Mutating a minibinder against a bacterial gamma carbonic anhydrase family protein

The target is a bacterial gamma carbonic anhydrase family protein: MTLEERLERFLGKEPQIAPSAYVALGATIVGDVFLGPNSSVWPGSILRADINTIRIGESTNIQDGSILHLADDCPTVLGDFVTVGHAAVVHACTVEDEVLIGMHATILDGAVIGKGSTIGAHTLVKAGMRVPPGSLVLGVPGRVVRQVTEEEMCANRVLAEKYVSVAAAHRTRFSSFESD

The starting minibinder, our first template, is: MSLHEVYKKIKQKPRPTAEDYAALYAAFLKEAKGDKKKAEEYLRAYLENLESPEEVERLLRETRRAVAEGRAAFN

The predicted pose of the binder on its target:
Amino acid sequence: MTLEERLERFLGKEPQIAPSAYVALGATIVGDVFLGPNSSVWPGSILRADINTIRIGESTNIQDGSILHLADDCPTVLGDFVTVGHAAVVHACTVEDEVLIGMHATILDGAVIGKGSTIGAHTLVKAGMRVPPGSLVLGVPGRVVRQVTEEEMCANRVLAEKYVSVAAAHRTRFSSFESD
Amino acid sequence: MSLHEVYKKIKQKPRPTAEDYAALYAAFLKEAKGDKKKAEEYLRAYLENLESPEEVERLLRETRRAVAEGRAAFN
Repeated sequence: MTLEERLERFLGKEPQIAPSAYVALGATIVGDVFLGPNSSVWPGSILRADINTIRIGESTNIQDGSILHLADDCPTVLGDFVTVGHAAVVHACTVEDEVLIGMHATILDGAVIGKGSTIGAHTLVKAGMRVPPGSLVLGVPGRVVRQVTEEEMCANRVLAEKYVSVAAAHRTRFSSFESD
Repeated sequence: MSLHEVYKKIKQKPRPTAEDYAALYAAFLKEAKGDKKKAEEYLRAYLENLESPEEVERLLRETRRAVAEGRAAFN
């Protein structure tokens, strides 16, 4: 597939945003992006699916200033109940359900983050790294330093659910202003 | 046995056996909702973070044998 063919296929496609999803003022969503039910994208975030796809599962939140992009042969796929902390970079990787990506973390091409894992703030997950379910990853370069506790894994889900509620409140607040 | 419980028990062993990894595979299989390919990918990811590539392949072979023979630890 040529670059021109990729741009026509992916950049030219309109984002598919579930009716219950929340996209904040100041977020940028370009190309072949799917946002699942109750997902949210916060101010300053960029989801740019111009040469491949971005898929965001239900109840997943992409916090302020985060950047999602991809590669020719590697889309970006986030599961359900994922939290992408402020100013994170999530590039050409797979993030499974109930993962917490700490603020300012960087996840590189081909990485796979197993269900329920926590990526610490400022952590670099190098290209191709496979993180098993329920792992805590810290550092530059990132490594699995231990398994998360049951409480920590539960807290990831609770945080994502909290963002569903917070996003609903934002939708109500700004929908009222549009009724004029 | 939950994934968390299996992780705890294996962490206490300096040299986990194929039976220990078969128990971990069974816990991963529950996480993967019965998807055997995904459960094996989880086990591979776990081993890759701890062992050399050659050792990962050996342990996977031994674990597959233990699973096929019904030899999981921590029953």

Every structure and change in binding described here is a computational prediction, not a measurement.

The first candidate, Lys11→Ala in the binder's first helix, is predicted to keep about the template's affinity. Lysine only grazes target Gln147, and alanine makes no lasting contact, so there seems little to lose. The mutation is not kept.

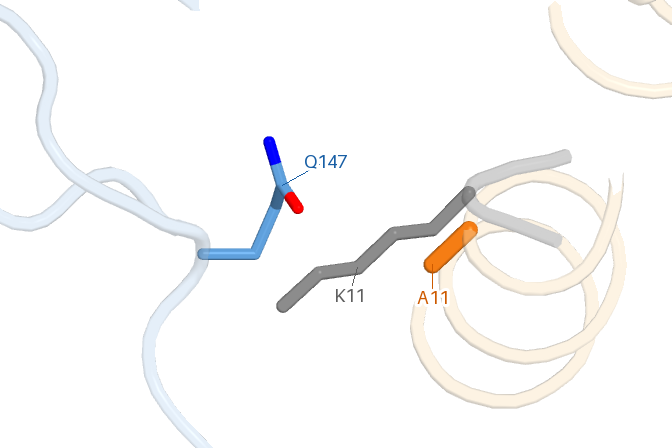
Lys11→Ala near target Gln147, with the old side chain gray, the new one orange and the target blue. These views use one predicted model apiece and draw its polar contacts as dashes; only those that persist from model to model count as bonds in the text.

Lys38→Asn, in the third helix, is modelled as a weaker binder. Lysine forms a salt bridge with target Glu96, which the shorter, neutral asparagine cannot reproduce. The candidate's placement becomes uncertain, suggesting that this charge pair helps anchor the binder. Lys38 stays.

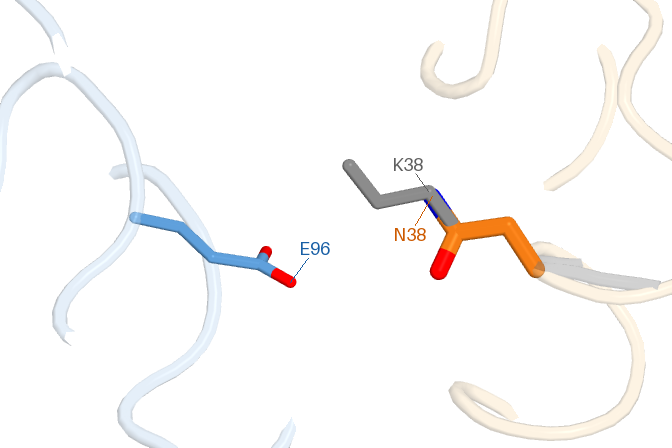
Lys38→Asn, overlaid on the template's pose, beside target Glu96.

With Leu3→Gly and Tyr42→Asn, the binder is expected to associate far less readily. In the template, Leu3 of the first helix just brushes target Pro133, while Tyr42 of the third lies against target Pro133 and Glu96 and hydrogen bonds to the latter. The candidate has no reliable bound arrangement and is dropped. Tyrosine has more to lose, but the two effects cannot be separated.

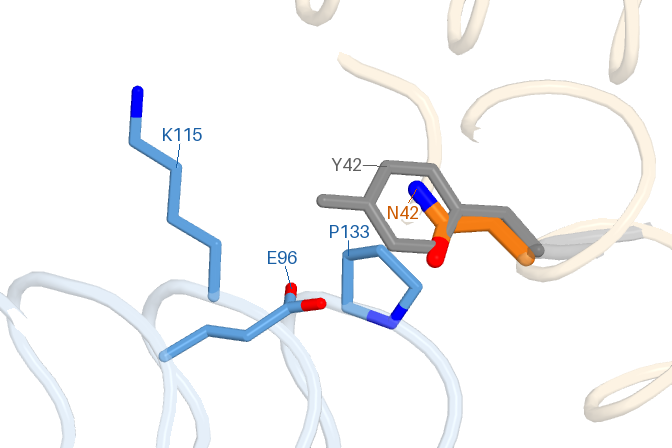
Tyr42→Asn on the template's pose, with target Glu96, Lys115 and Pro133.

The model suggests that His4→Phe with Phe28→Tyr raises affinity. In the first helix, Phe4 keeps histidine's contacts with target Thr149 and Glu150 and adds Met153, whose nonpolar side chain suits an aromatic ring. In the second helix, Tyr28 rests on target Pro133 as phenylalanine does. The methionine contact is a plausible source of the gain, though neither mutation is tested alone. Both enter the template.

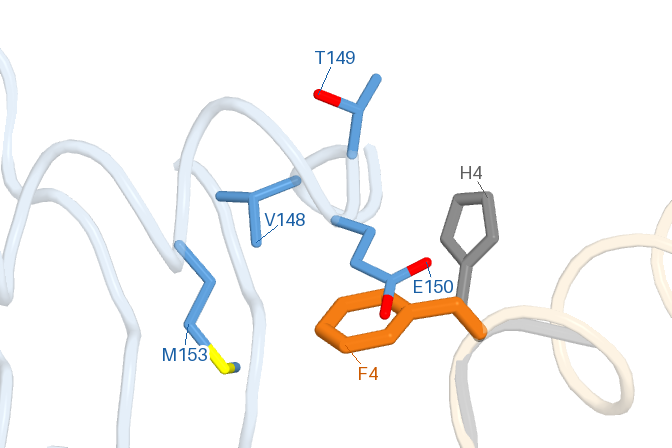
His4→Phe beside target Thr149, Glu150 and Met153.

In the presence of Tyr28→Pro and Glu31→Ser, predicted binding is greatly diminished. The mutations remove the ring on target Pro133 and a salt bridge to target Lys115, and the model cannot place the binder with confidence. Proline lacks a backbone amide hydrogen and may also disrupt the second helix. The template stands.

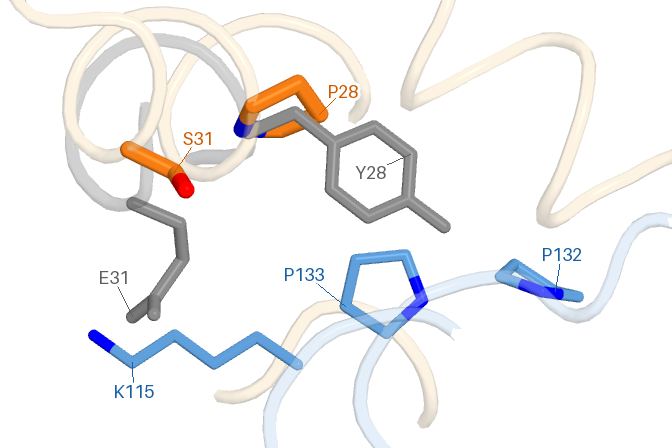
Tyr28→Pro and Glu31→Ser on the template's pose, near target Lys115, Pro132 and Pro133.

The Glu31→Val candidate is predicted to gain affinity. It trades the salt bridge with target Lys115 for packing against the same residue. Lysine carries its charge on a long hydrocarbon stem, which may suit valine, and an exposed salt bridge often earns little because both charges are already well hydrated. Val31 joins the template.

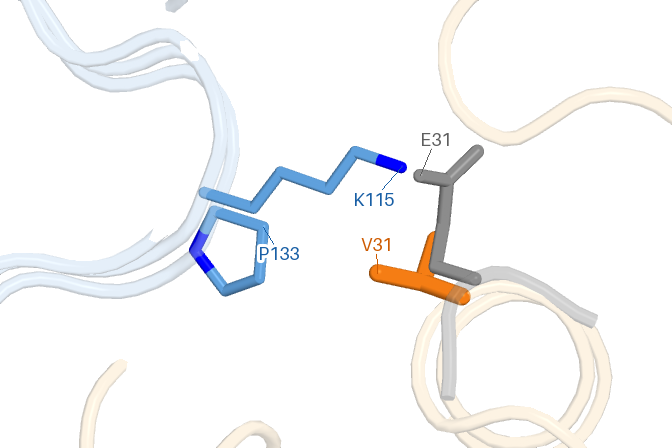
Glu31→Val beside target Lys115 and Pro133.

Arg15→Glu, modelled with the target, seems about equal to the template as a binder. Neither side chain at this loop position holds a contact with the target. Elsewhere, binder Glu48 regains a salt bridge to target Arg130 seen in the starting design, without evident benefit. The template keeps Arg15.

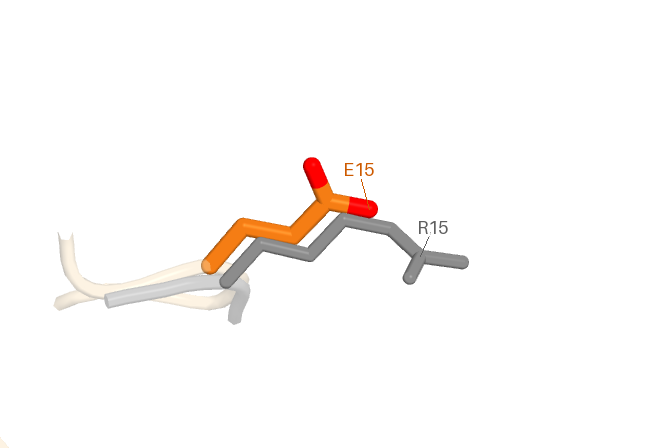
Arg15→Glu, with no target residue close enough to draw.

A binder carrying Tyr7→Arg and Ala45→Gln is computed to associate much less readily. Tyr7, in the first helix, hydrogen bonds to the backbone of target Pro133 and leans on target Gln147. Ala45, in the third, sits against target Arg130 and Pro132. Long, flexible polar replacements could disturb either site, but the pose is too uncertain to say which. Neither is kept.

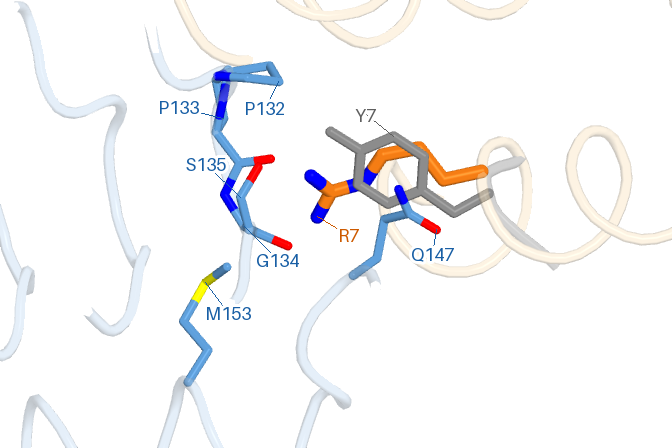
Tyr7→Arg on the template's pose, near target Pro133 and Gln147.

According to the model, Ile10→Leu with Ala45→Trp leaves affinity higher than before. Binder position 10 makes no persistent target contact either way. Trp45 retains alanine's contacts with target Arg130 and Pro132 and extends to Val112 and Val131, while binder Leu3 and Val31 now settle against target Pro133. The broad indole ring probably covers nonpolar surface beyond alanine's reach, although an indirect contribution from Leu10 remains possible. Both mutations are carried forward.

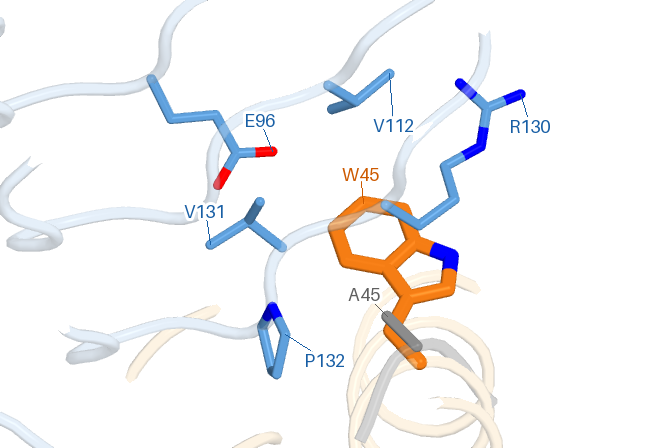
Ala45→Trp among target Val112, Arg130, Val131 and Pro132.

With Leu3→Tyr and Tyr7→Asp, modelled binding falls sharply. Tyr3 keeps leucine's contact with target Pro133 and adds Gly134 and Met153. Asp7 still touches target Gln147 but loses the hydrogen bond to the Pro133 backbone, and binder Val31 comes away from target Lys115 and Pro133. These losses may outweigh the added packing, and the template is unchanged.

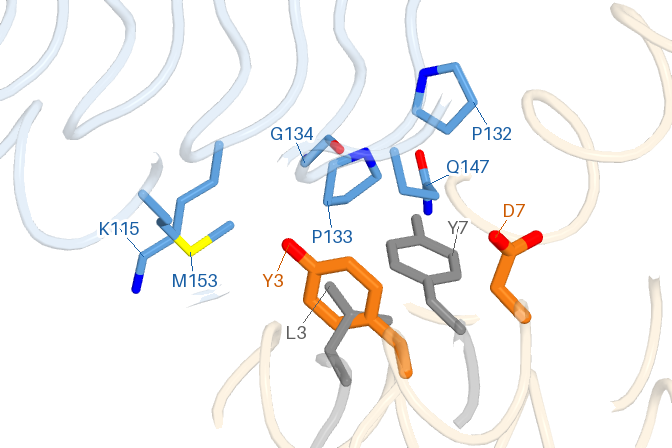
Leu3→Tyr and Tyr7→Asp near target Pro133, Gly134, Gln147 and Met153.

The candidate with Tyr7→Trp and Tyr28→Trp is expected to lose a great deal of affinity. Both tyrosines meet target Pro133, Tyr7 by a hydrogen bond and Tyr28 by packing, and no dependable pose emerges once they are replaced. Tryptophan is aromatic too, but its bulk or lack of a hydroxyl may not suit these sites. Both tyrosines stay.

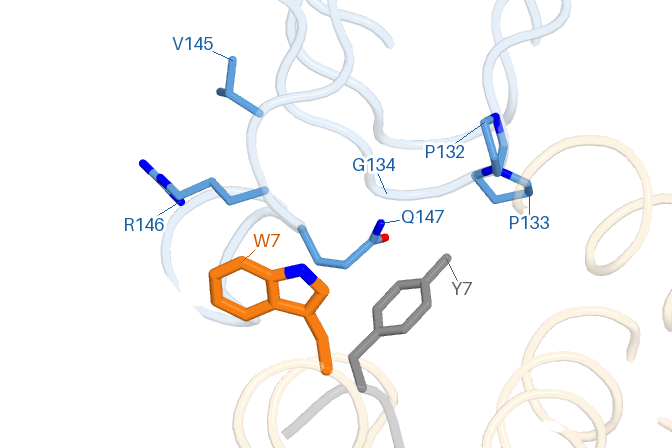
Tyr7→Trp near target Pro133, Gly134 and Gln147.

Tyr42→Phe comes out of the model as a far weaker binder, with no clear position on the target. Phenylalanine keeps the ring that lies against target Glu96 and Pro133 in the template, and removes only the hydroxyl. This clean comparison points to the hydrogen bond with Glu96 as a key anchor, so Tyr42 is retained.

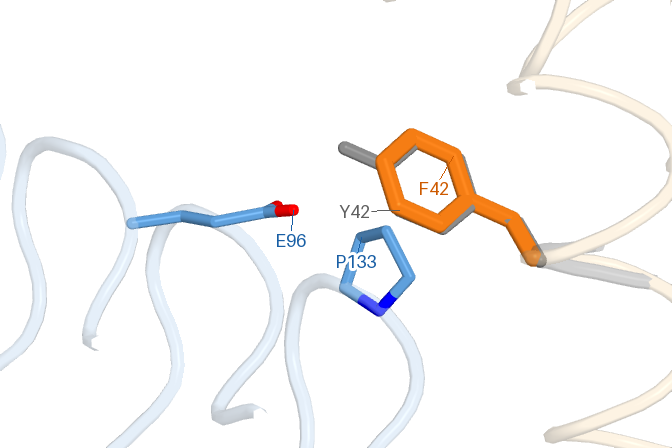
Tyr42→Phe on the template's pose, beside target Glu96 and Pro133.

Given Tyr7→Glu and Asn49→Ile, the binder is predicted to associate far less readily. Glu7 still meets target Gln147 but loses the bond to the Pro133 backbone. In the third helix, Ile49 keeps asparagine's contact with target Val144 and adds Pro132, but gives up a hydrogen bond to the backbone of target Arg130. Extra packing apparently cannot replace these bonds, though each mutation's share is unknown. The candidate is set aside.

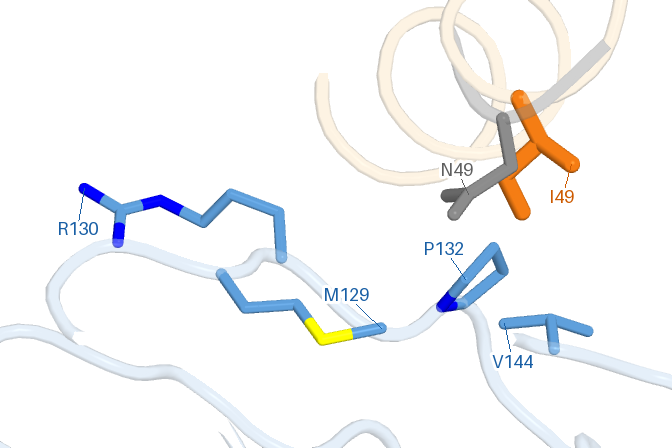
Asn49→Ile near target Arg130, Pro132 and Val144.

The model puts affinity much lower after Phe4→Arg and Tyr42→Met. Arginine replaces the ring against target Thr149, Glu150 and Met153, and methionine cannot supply tyrosine's hydrogen bond to target Glu96. The new contacts are unresolved, but losing the hydroxyl could be enough to explain the drop. Neither mutation is adopted.

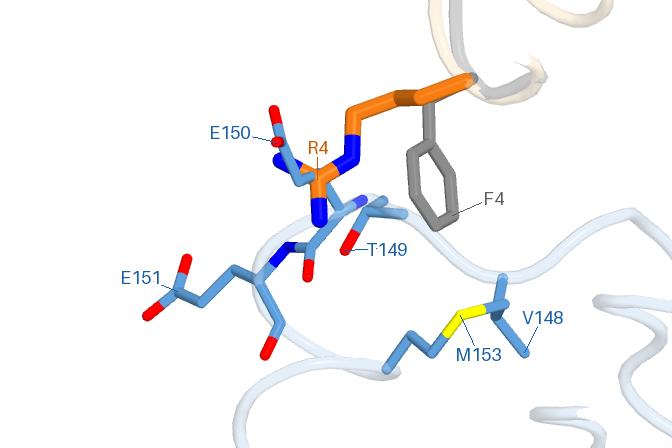
Phe4→Arg on the template's pose, near target Thr149, Glu150 and Met153.

When Phe4→Leu accompanies Tyr42→Ile, computed binding is severely reduced. Leucine remains nonpolar and might suit target Met153, but isoleucine offers neither a ring for target Pro133 nor a donor for Glu96. With the complex poorly defined, Leu4 cannot be judged separately. The template holds.

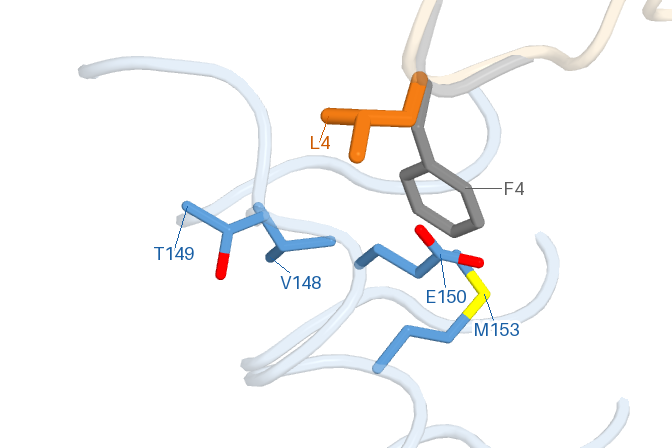
Phe4→Leu on the template's pose, near target Thr149, Glu150 and Met153.

Combining Tyr7→Trp with Tyr42→Glu is predicted to cost much of the affinity. Both hydrogen-bonding tyrosines around target Pro133 are replaced, and Glu42 would bring a negative charge close to target Glu96. Repulsion is plausible, though there is no trustworthy pose to confirm it. The pair is discarded.

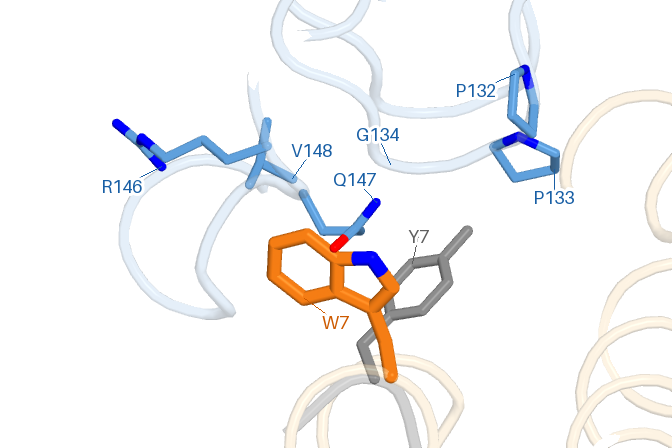
Tyr7→Trp on the template's pose, near target Pro133, Gly134 and Gln147.

The candidate bearing Tyr42→Gly and Tyr46→Ile is modelled as a much weaker binder, and its placement is in doubt. Glycine removes the side chain that meets target Glu96 and Pro133, and may loosen the third helix. Isoleucine replaces a flat ring against target Pro132 with a branched chain. Neither is kept.

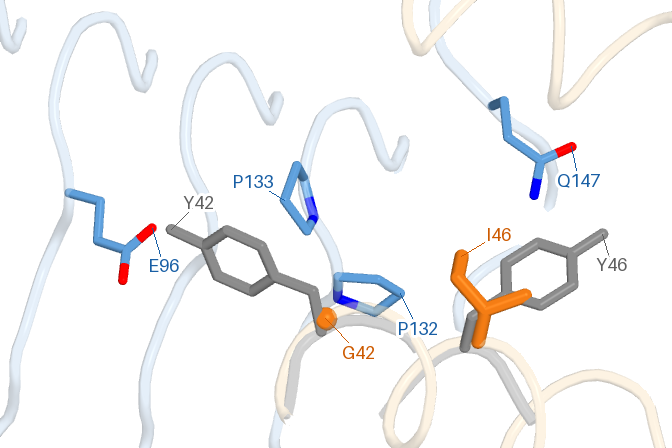
Tyr42→Gly and Tyr46→Ile on the template's pose, near target Glu96, Pro132 and Pro133.

The best design overall carries His4→Phe, Ile10→Leu, Phe28→Tyr, Glu31→Val and Ala45→Trp. Its interface is modelled with confidence, and it is predicted to bind far better than the start.

Its sequence is: MSLFEVYKKLKQKPRPTAEDYAALYAAYLKVAKGDKKKAEEYLRWYLENLESPEEVERLLRETRRAVAEGRAAFN

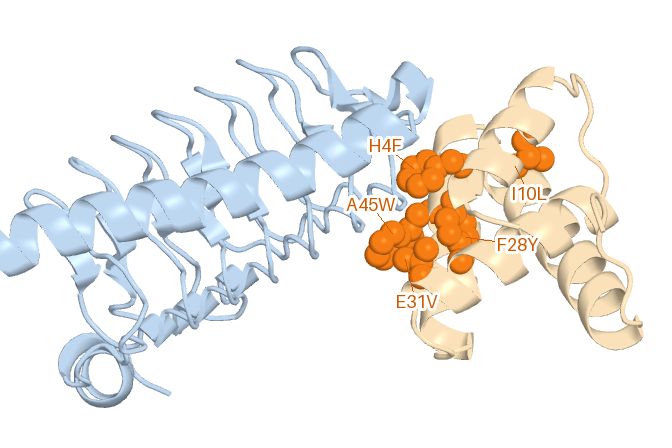
The final complex, with the target pale blue, the binder pale orange and side chains that differ from the start as orange spheres.

For this target, the predictions favor a binder that surrounds Pro132 and Pro133 with aromatic and aliphatic side chains, here Leu3, Tyr28, Val31, Tyr42, Trp45 and Tyr46. They prefer valine to glutamate against target Lys115. They also appear to favor a large ring at binder position 45 reaching target Val112 and Val131, and phenylalanine at position 4 reaching target Met153, though each arrives with a second mutation.

The favored polar anchors are binder Tyr42 and Lys38, both directed at target Glu96 and both supported by single mutations. Binder Tyr7 and Asn49, which hydrogen bond to the target backbone at Pro133 and Arg130, also look worth keeping, on the weaker evidence of paired mutations. The predictions argue against replacing Tyr42 or Tyr7 even with another aromatic residue, against removing the charge of Lys38, and probably against proline within the binder's second helix.